# Side-chain recognition between a minibinder and a bacterial tRNA-specific adenosine deaminase

The target is a bacterial tRNA-specific adenosine deaminase.

Target sequence: MICFSSQNHYLFMQEAIAEAKKAFTEDEIPVGALLVKNNTIILKEHNRSRQLANPLAHCEKLLIDKILTSEPGFLYDYTLYVTLEPCLMCAGMIILSKIGTVVYGAKDPKAGVVGSLYNVLNDKSFNHHPVVIGGILEQECAFLLEEFFHKKRTL

Starting minibinder: NEELRRFKRKVRRLLKEGRRKLRKASKKRKLGFLFFFLSSELKVFQAVSPEVKRLVKGVFEAYRNPKISAKEFKRRIFKALDKMEEIGEKLN

A model of the two together, with the target as the first chain:
Amino acid sequence: MICFSSQNHYLFMQEAIAEAKKAFTEDEIPVGALLVKNNTIILKEHNRSRQLANPLAHCEKLLIDKILTSEPGFLYDYTLYVTLEPCLMCAGMIILSKIGTVVYGAKDPKAGVVGSLYNVLNDKSFNHHPVVIGGILEQECAFLLEEFFHKKRTL
Amino acid sequence: NEELRRFKRKVRRLLKEGRRKLRKASKKRKLGFLFFFLSSELKVFQAVSPEVKRLVKGVFEAYRNPKISAKEFKRRIFKALDKMEEIGEKLN
């Protein structure tokens, strides 16, 4: 049953959604992420922009900063799972750190550069092109974001 | 095999409890959060079935459509759950 590789992405995206739910309850933008190596979750994070008073405190950045501090070197063997399509900053970090695979949930029409505004991870001008898979639990990922911003508008 | 039978029992329990909570809920937002939980827990059916993936997308599109009542939204949720249950019972 070799067709279960897509089930692994769904399993891990559910764990990223659990991180996004933590962000939601902490009144943070509900974006969650994991770094996975050899089918093992190495690190989890969620957006902490409000907690850290830092607009750059995206979960992808927090993960990449942490792993490079503890295990220096390129991240070819890592898969990044994230509930929202990466922005320009995080896509740049993915390219520079050489993350091997990126799996994301919901598209980001306003800031995403992995298929929405641009597709920088597939741009042959750069020296690194991870495997990119989008749309994993896309509707569930989008639901959390939509509910979070709906709540903010009705206050 | 025993692993498959354990999986089938887990799916039945999730669907039974989920349907019970859905029947009690009347507001569209509550139904939305209940379905969000269930579709996430039952993620395997989207992985193996394009029809389930399409039905799940349709439920969330109905959630976003203000012309669709909570009653109609609930019926669409049950349609998606019925398909997941059907697939779960046919697994070998």

All structures and binding outcomes described here come from computational prediction, not measurement.

## Mutant 1: A47I and F60W

The starting design is the first template, the best design so far. Its Ala47, on helix 2, touches target Gln7 and Tyr10, and its Phe60, on helix 3, lies against target Gln139, Glu140 and Phe143. Per the model, A47I with F60W probably impairs recognition severely. No reliable complex emerges; either larger side chain may crowd the interface.

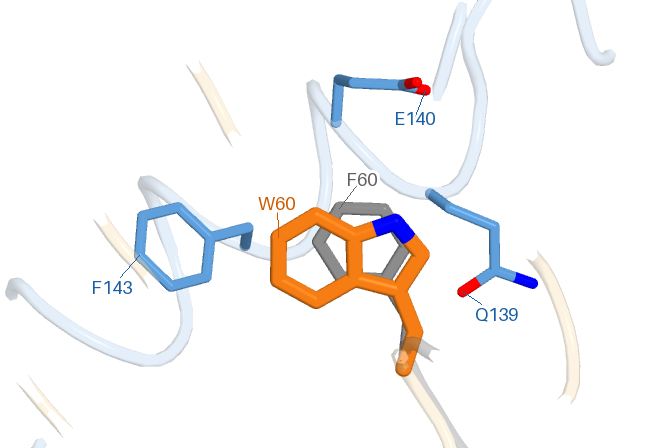
F60W, with the old side chain gray, the new one orange, and target Gln139, Glu140 and Phe143 blue. These views use one predicted model apiece and draw its polar contacts as dashes; the text counts only contacts that most of the models share.

## Mutant 2: F37E

Binder Phe37, on helix 2, has no stable target contact. It seems that F37E is favorable to predicted binding, and this mutant becomes the template. Glu37 forms a salt bridge with target Lys21, so the gain likely comes from replacing an unengaged ring with a complementary charge.

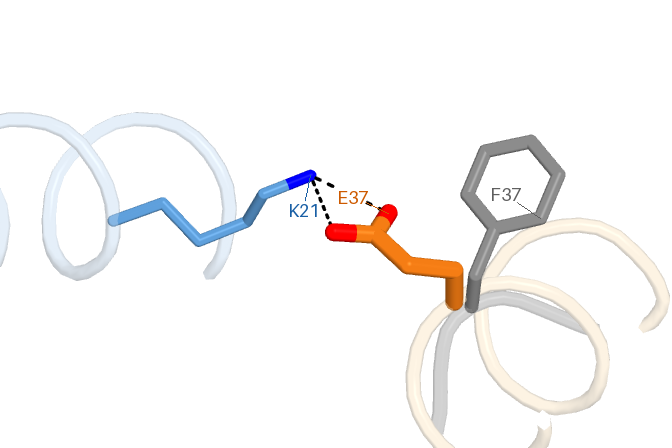
F37E beside target Lys21.

## Mutant 3: E37W and F60N

These edits replace the glutamate paired with target Lys21 and the ring against target Gln139, Glu140 and Phe143. In simulations, the mutant is predicted to bind far less favorably than the template. The binder shifts: Trp37 spreads over target Lys21, Phe24, Thr25 and Leu144, and Asn60 hydrogen-bonds to target Glu140. These contacts apparently cannot repay the lost salt bridge and aromatic packing.

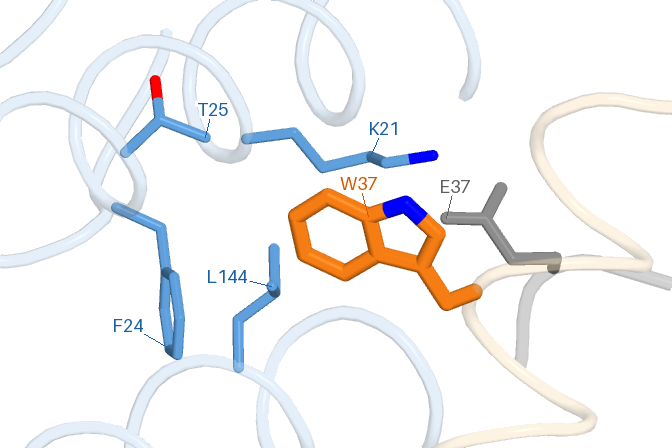
E37W with target Lys21, Phe24, Thr25 and Leu144.

## Mutant 4: R29G and F36V

On binder helix 2, Arg29 pairs with target Glu147, and Phe36 nestles among target Ile17, Lys21, Glu140, Phe143 and Leu144. Per the model, R29G with F36V probably impairs recognition greatly. The salt bridge disappears, and Val36 reaches only target Glu140 and Phe143. Either loss may matter, as may glycine's low helix propensity.

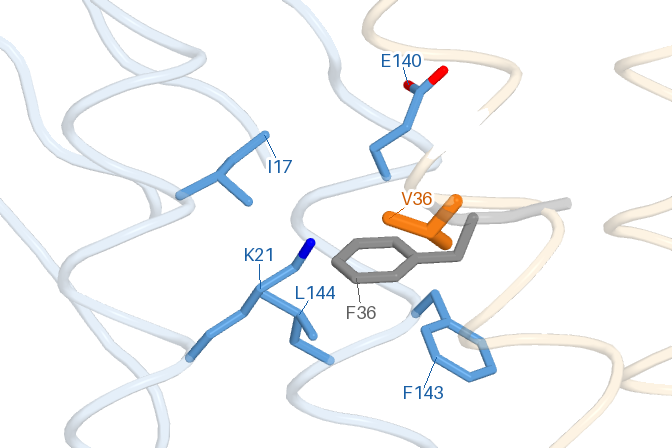
F36V among target Ile17, Lys21, Glu140, Phe143 and Leu144.

## Mutant 5: F33A and F36L

Binder Phe33 rests on target Phe143 and Glu147, one helical turn from binder Phe36, which also touches Phe143. Together, F33A and F36L seem highly unfavorable to predicted binding. The binder can no longer be placed with confidence, perhaps because removing both rings strips away too much hydrophobic surface.

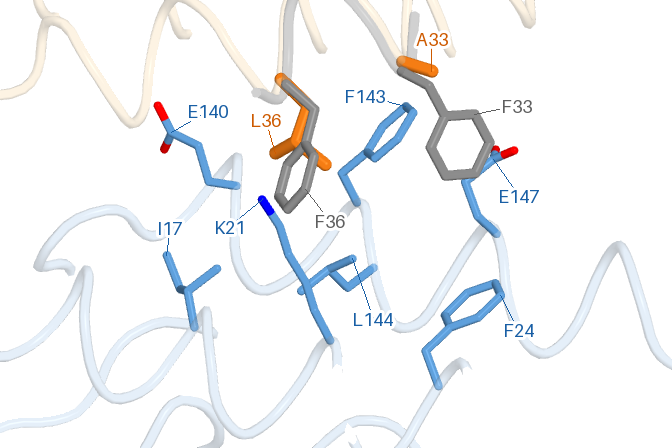
F33A and F36L near target Ile17, Phe24, Phe143, Leu144 and Glu147.

## Mutant 6: F7E and K43G

Binder Phe7, on helix 1, makes no lasting target contact, whereas Lys43, on helix 2, lies along target Tyr10, Leu11, Gln14 and Leu137. In simulations, the mutant is predicted to bind more favorably than the template, which it replaces. Gly43 only grazes the target, but binder Phe33, Ser39 and Val44 gain packing against target Phe24, Glu140 and Leu11, respectively. Removing the long lysine may let helix 2 settle better, although F7E could also contribute.

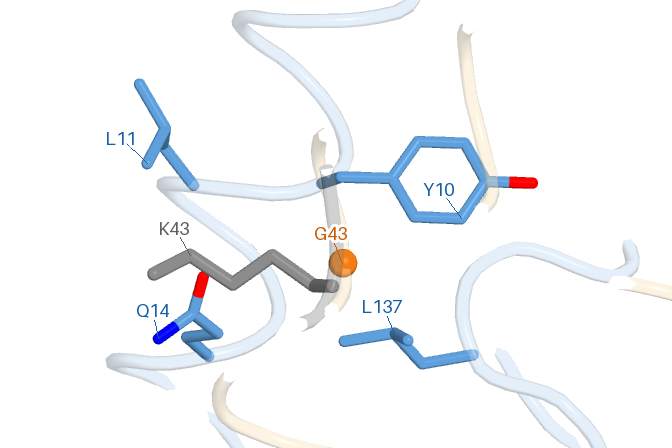
K43G facing target Tyr10, Leu11, Gln14 and Leu137.

## Mutant 7: E3T

Binder Glu3, early in helix 1, has no consistent partner on the target. Per the model, E3T probably leaves recognition intact, and the template stands. Thr3 merely brushes target Gln7, presumably too lightly to matter.

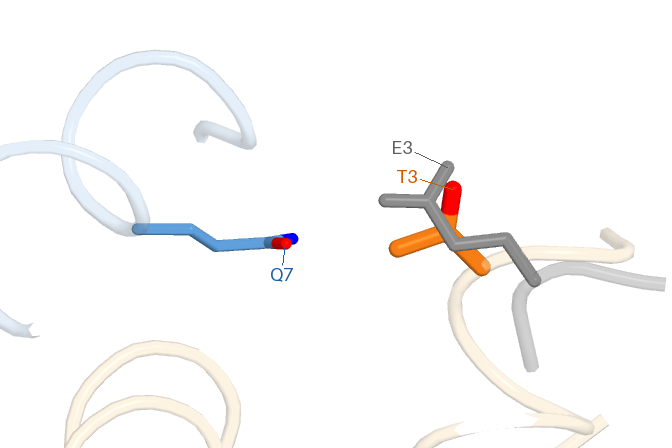
E3T near target Gln7.

## Mutant 8: F36W, Q46R and R64Q

Binder Phe36 occupies the patch around target Ile17 and Leu144, Gln46 hydrogen-bonds to target Glu140, and Arg64 engages target Gln139 and Glu146. The three edits together seem strongly unfavorable to modelled binding. Trp36 keeps the same neighbors and Arg46 gains a salt bridge to Glu140, while Gln64 trades a salt bridge with Glu146 for a hydrogen bond and loses Gln139. These contacts do not readily explain so large a decline.

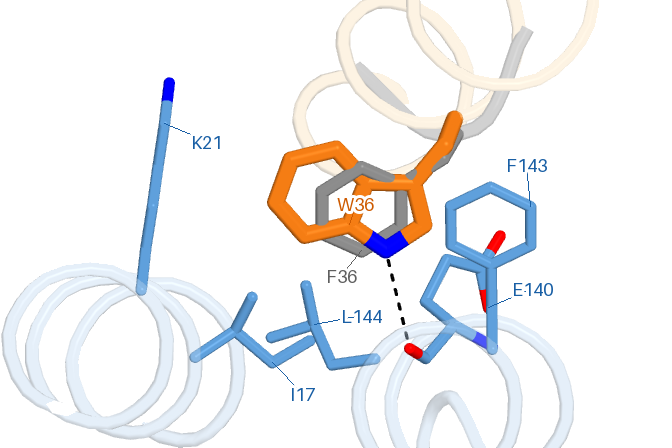
F36W among target Ile17, Lys21, Glu140, Phe143 and Leu144.

## Mutant 9: S39D and V44S

On binder helix 2, Ser39 hydrogen-bonds to target Glu140, and Val44 touches target Gln7 and Leu11. From simulations, this mutant is expected to bind much less favorably than the template. Asp39 puts a negative charge beside Glu140, and Ser44 offers the same neighbors a smaller, polar surface. Repulsion and poorer hydrophobic packing are both plausible causes.

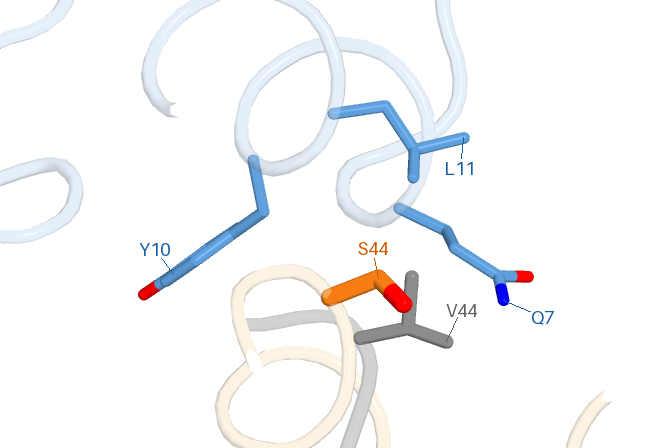
V44S with target Gln7, Tyr10 and Leu11.

## Mutant 10: F36I

Binder Phe36 spans two target helices, one bearing Ile17 and Lys21, the other Glu140, Phe143 and Leu144. Per the model, F36I probably impairs recognition. Ile36 retains only Phe143 and Leu144, and binder Glu37 loses its salt bridge. A shorter, branched side chain apparently cannot cover the distance that the ring does.

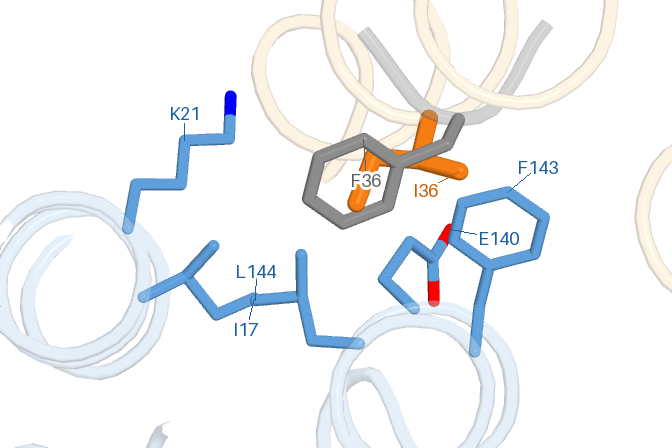
F36I among target Ile17, Lys21, Glu140, Phe143 and Leu144.

## Mutant 11: A47F, K53S and F60Y

Binder Ala47 touches target Gln7 and Tyr10, Lys53 hydrogen-bonds to that tyrosine, and Phe60 covers target Gln139, Glu140 and Phe143. The combined edits appear very unfavorable to predicted binding. Phe47 meets target Cys3, Ser6 and Tyr10, Ser53 loses contact, and Tyr60 hydrogen-bonds to target Glu146. Binder Phe36 loses target Ile17, Lys21 and Leu144, suggesting that added bulk levers it out of place.

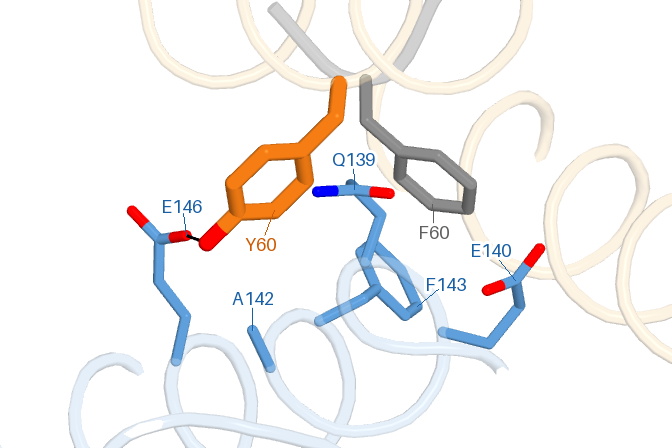
F60Y with target Gln139, Glu140, Ala142, Phe143 and Glu146.

## Mutant 12: F36H, G43R and Q46L

In the template, Phe36 bridges two target helices, Gly43 skims target Tyr10, Gln14 and Leu137, and Gln46 hydrogen-bonds to target Glu140. In simulations, the mutant's computed binding is less favorable than the template's. Arg43 gains salt bridges to target Glu138 and Glu140, but His36 misses target Ile17, Leu46 disengages, and binder Glu37 parts from target Lys21. The losses seem to outweigh the new ion pairs.

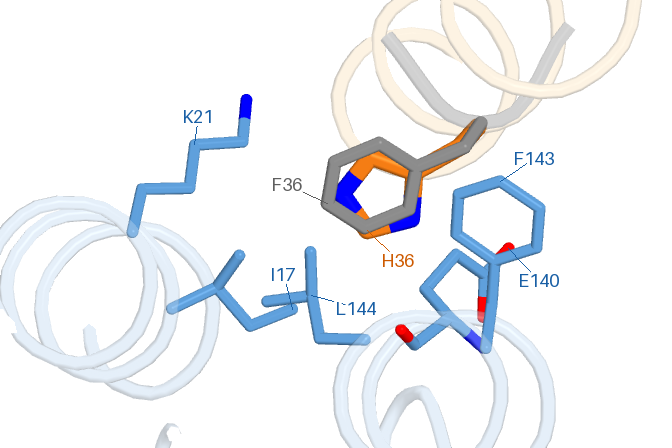
F36H among target Ile17, Lys21, Glu140, Phe143 and Leu144.

## Mutant 13: S39A

Binder Ser39 both touches target Glu140 and hydrogen-bonds to it. Per the model, S39A probably impairs recognition. Ala39 keeps the contact but not the bond, and binder Phe36 loses target Ile17, Lys21 and Leu144. The hydroxyl likely helps align helix 2, donating a hydrogen bond that neither alanine nor charged aspartate can supply.

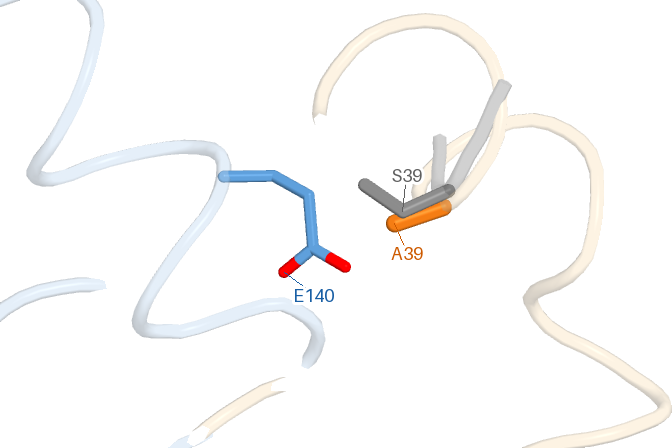
S39A beside target Glu140.

## Mutant 14: Y63H

Binder Tyr63, on helix 3, rests against target Phe143 and Glu147 and hydrogen-bonds to the latter. Y63H seems inconsequential for predicted binding and is not carried forward. His63 keeps only Phe143, while binder Arg29 gains a hydrogen bond to the backbone of target Glu147, which may compensate.

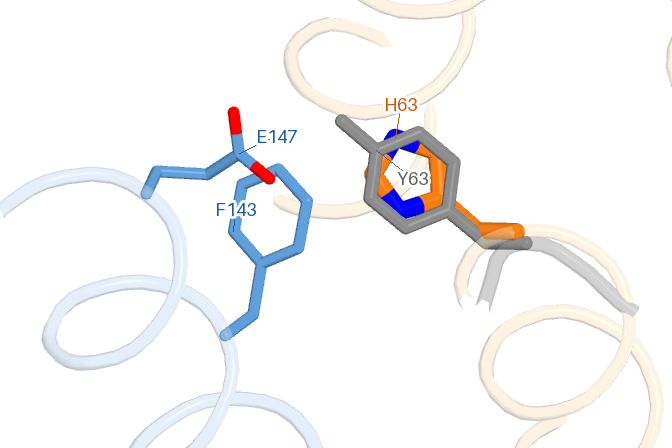
Y63H with target Phe143 and Glu147.

## Mutant 15: K57L and R64N

On binder helix 3, Lys57 touches target Gln139, while Arg64 hydrogen-bonds to that glutamine and pairs with target Glu146. In simulations, the mutant is predicted to bind less favorably than the template. Leu57 preserves its contact, but Asn64 scarcely reaches Glu146. Losing arginine's length and charge is a likely cause, though neither edit is tested alone.

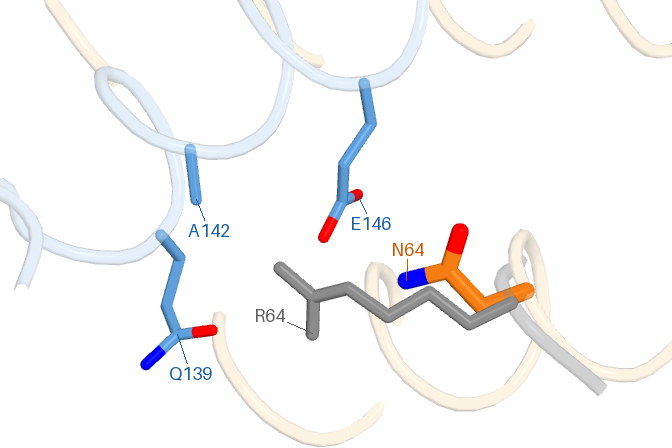
R64N near target Gln139, Ala142 and Glu146.

## Mutant 16: E7L, S40V and K57T

Binder Glu7 has no regular target partner, Ser40 hydrogen-bonds through its backbone to target Gln14, and Lys57 touches target Gln139. Per the model, these edits probably enhance recognition, and all three enter the template. Leu7 meets target Phe4, Val40 keeps the backbone bond while packing against target Gln14, Ile17 and Glu140, and Thr57 retains Gln139. Binder Leu91 also reaches target Ile2. Broader hydrophobic contact plausibly explains the joint gain.

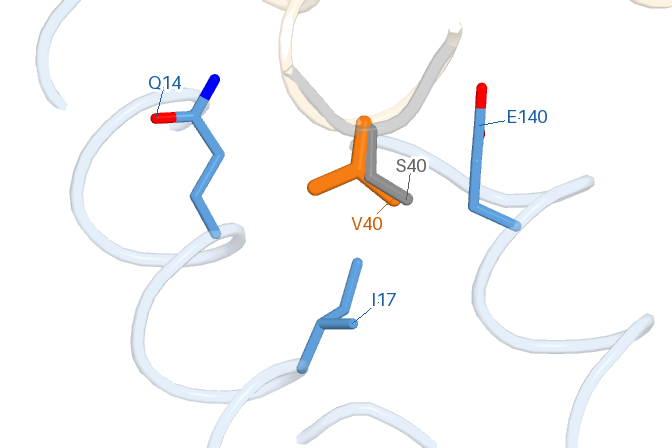
S40V with target Gln14, Ile17 and Glu140.

## Mutant 17: E61D

Binder Glu61, on helix 3, makes no persistent contact with the target. E61D appears inconsequential for modelled binding, so the template is unchanged. Asp61 keeps the charge and is equally unengaged, which probably explains the tolerance.

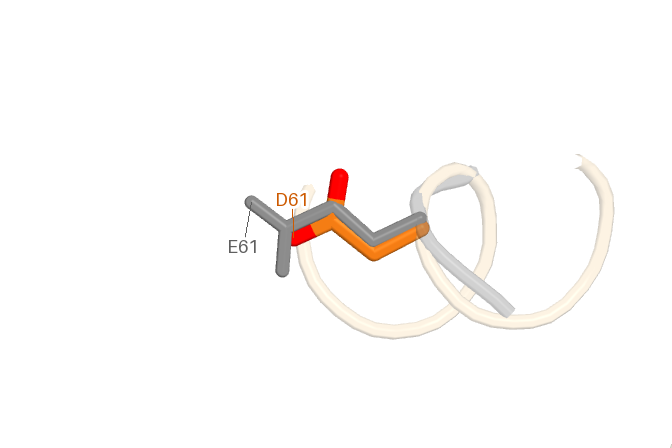
A close-up of E61D on the binder.

## Mutant 18: F60T and N92V

Binder Phe60 lies against target Gln139, Glu140 and Phe143, and the terminal Asn92 lightly touches target Met1 and Ile2. From simulations, the mutant is expected to bind far less favorably than the template. Thr60 keeps only Gln139, Val92 disengages, and binder Leu7 and Glu37 lose target Phe4 and Lys21, respectively. The missing ring is the likelier cause, though N92V cannot be excluded.

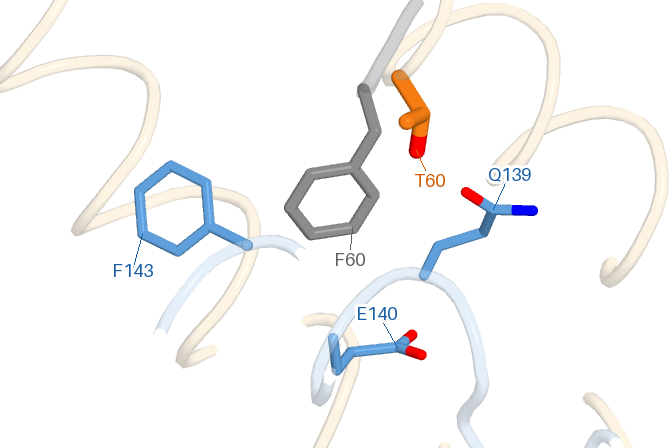
F60T with target Gln139, Glu140 and Phe143.

## What the target wants from a binder

Mutant 16 is the best design overall and is predicted to bind far more favorably than the start, from which it differs by F7L, F37E, S40V, K43G and K57T.

Final sequence: NEELRRLKRKVRRLLKEGRRKLRKASKKRKLGFLFFELSVELGVFQAVSPEVKRLVTGVFEAYRNPKISAKEFKRRIFKALDKMEEIGEKLN

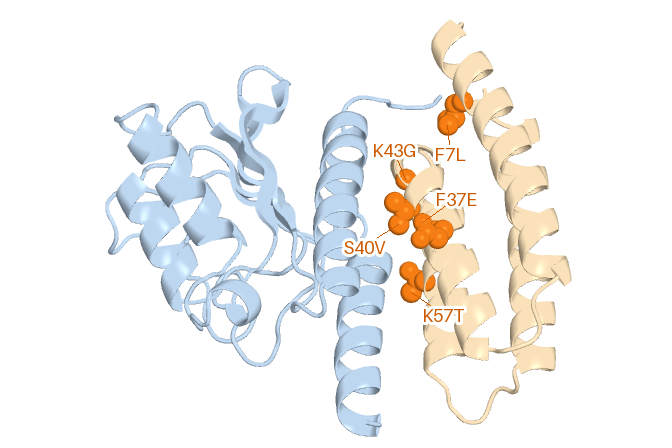
The final complex, with the target pale blue, the binder pale orange and side chains that differ from the start as orange spheres.

The predictions favor an aromatic core of binder Phe33, Phe36 and Phe60 around target Phe143. The evidence is most direct at position 36, where the ring spans two target helices. Every mutant lacking Phe33 or Phe60 fares far worse, but each carries other edits too.

Around this core, the predictions favor matched polar groups on the binder: Glu37 for target Lys21, the Ser39 hydroxyl for target Glu140 and, less certainly, Gln46 for the same glutamate and Arg64 for target Glu146. Combined edits also support aliphatic side chains at binder positions 7, 40 and 44, and small residues at 43 and 47. Positions 3, 61 and 63 tolerate the substitutions tried.

The changes to avoid, on these predictions, are resizing the core rings, placing an acid beside target Glu140, and giving up established contacts for new ones elsewhere.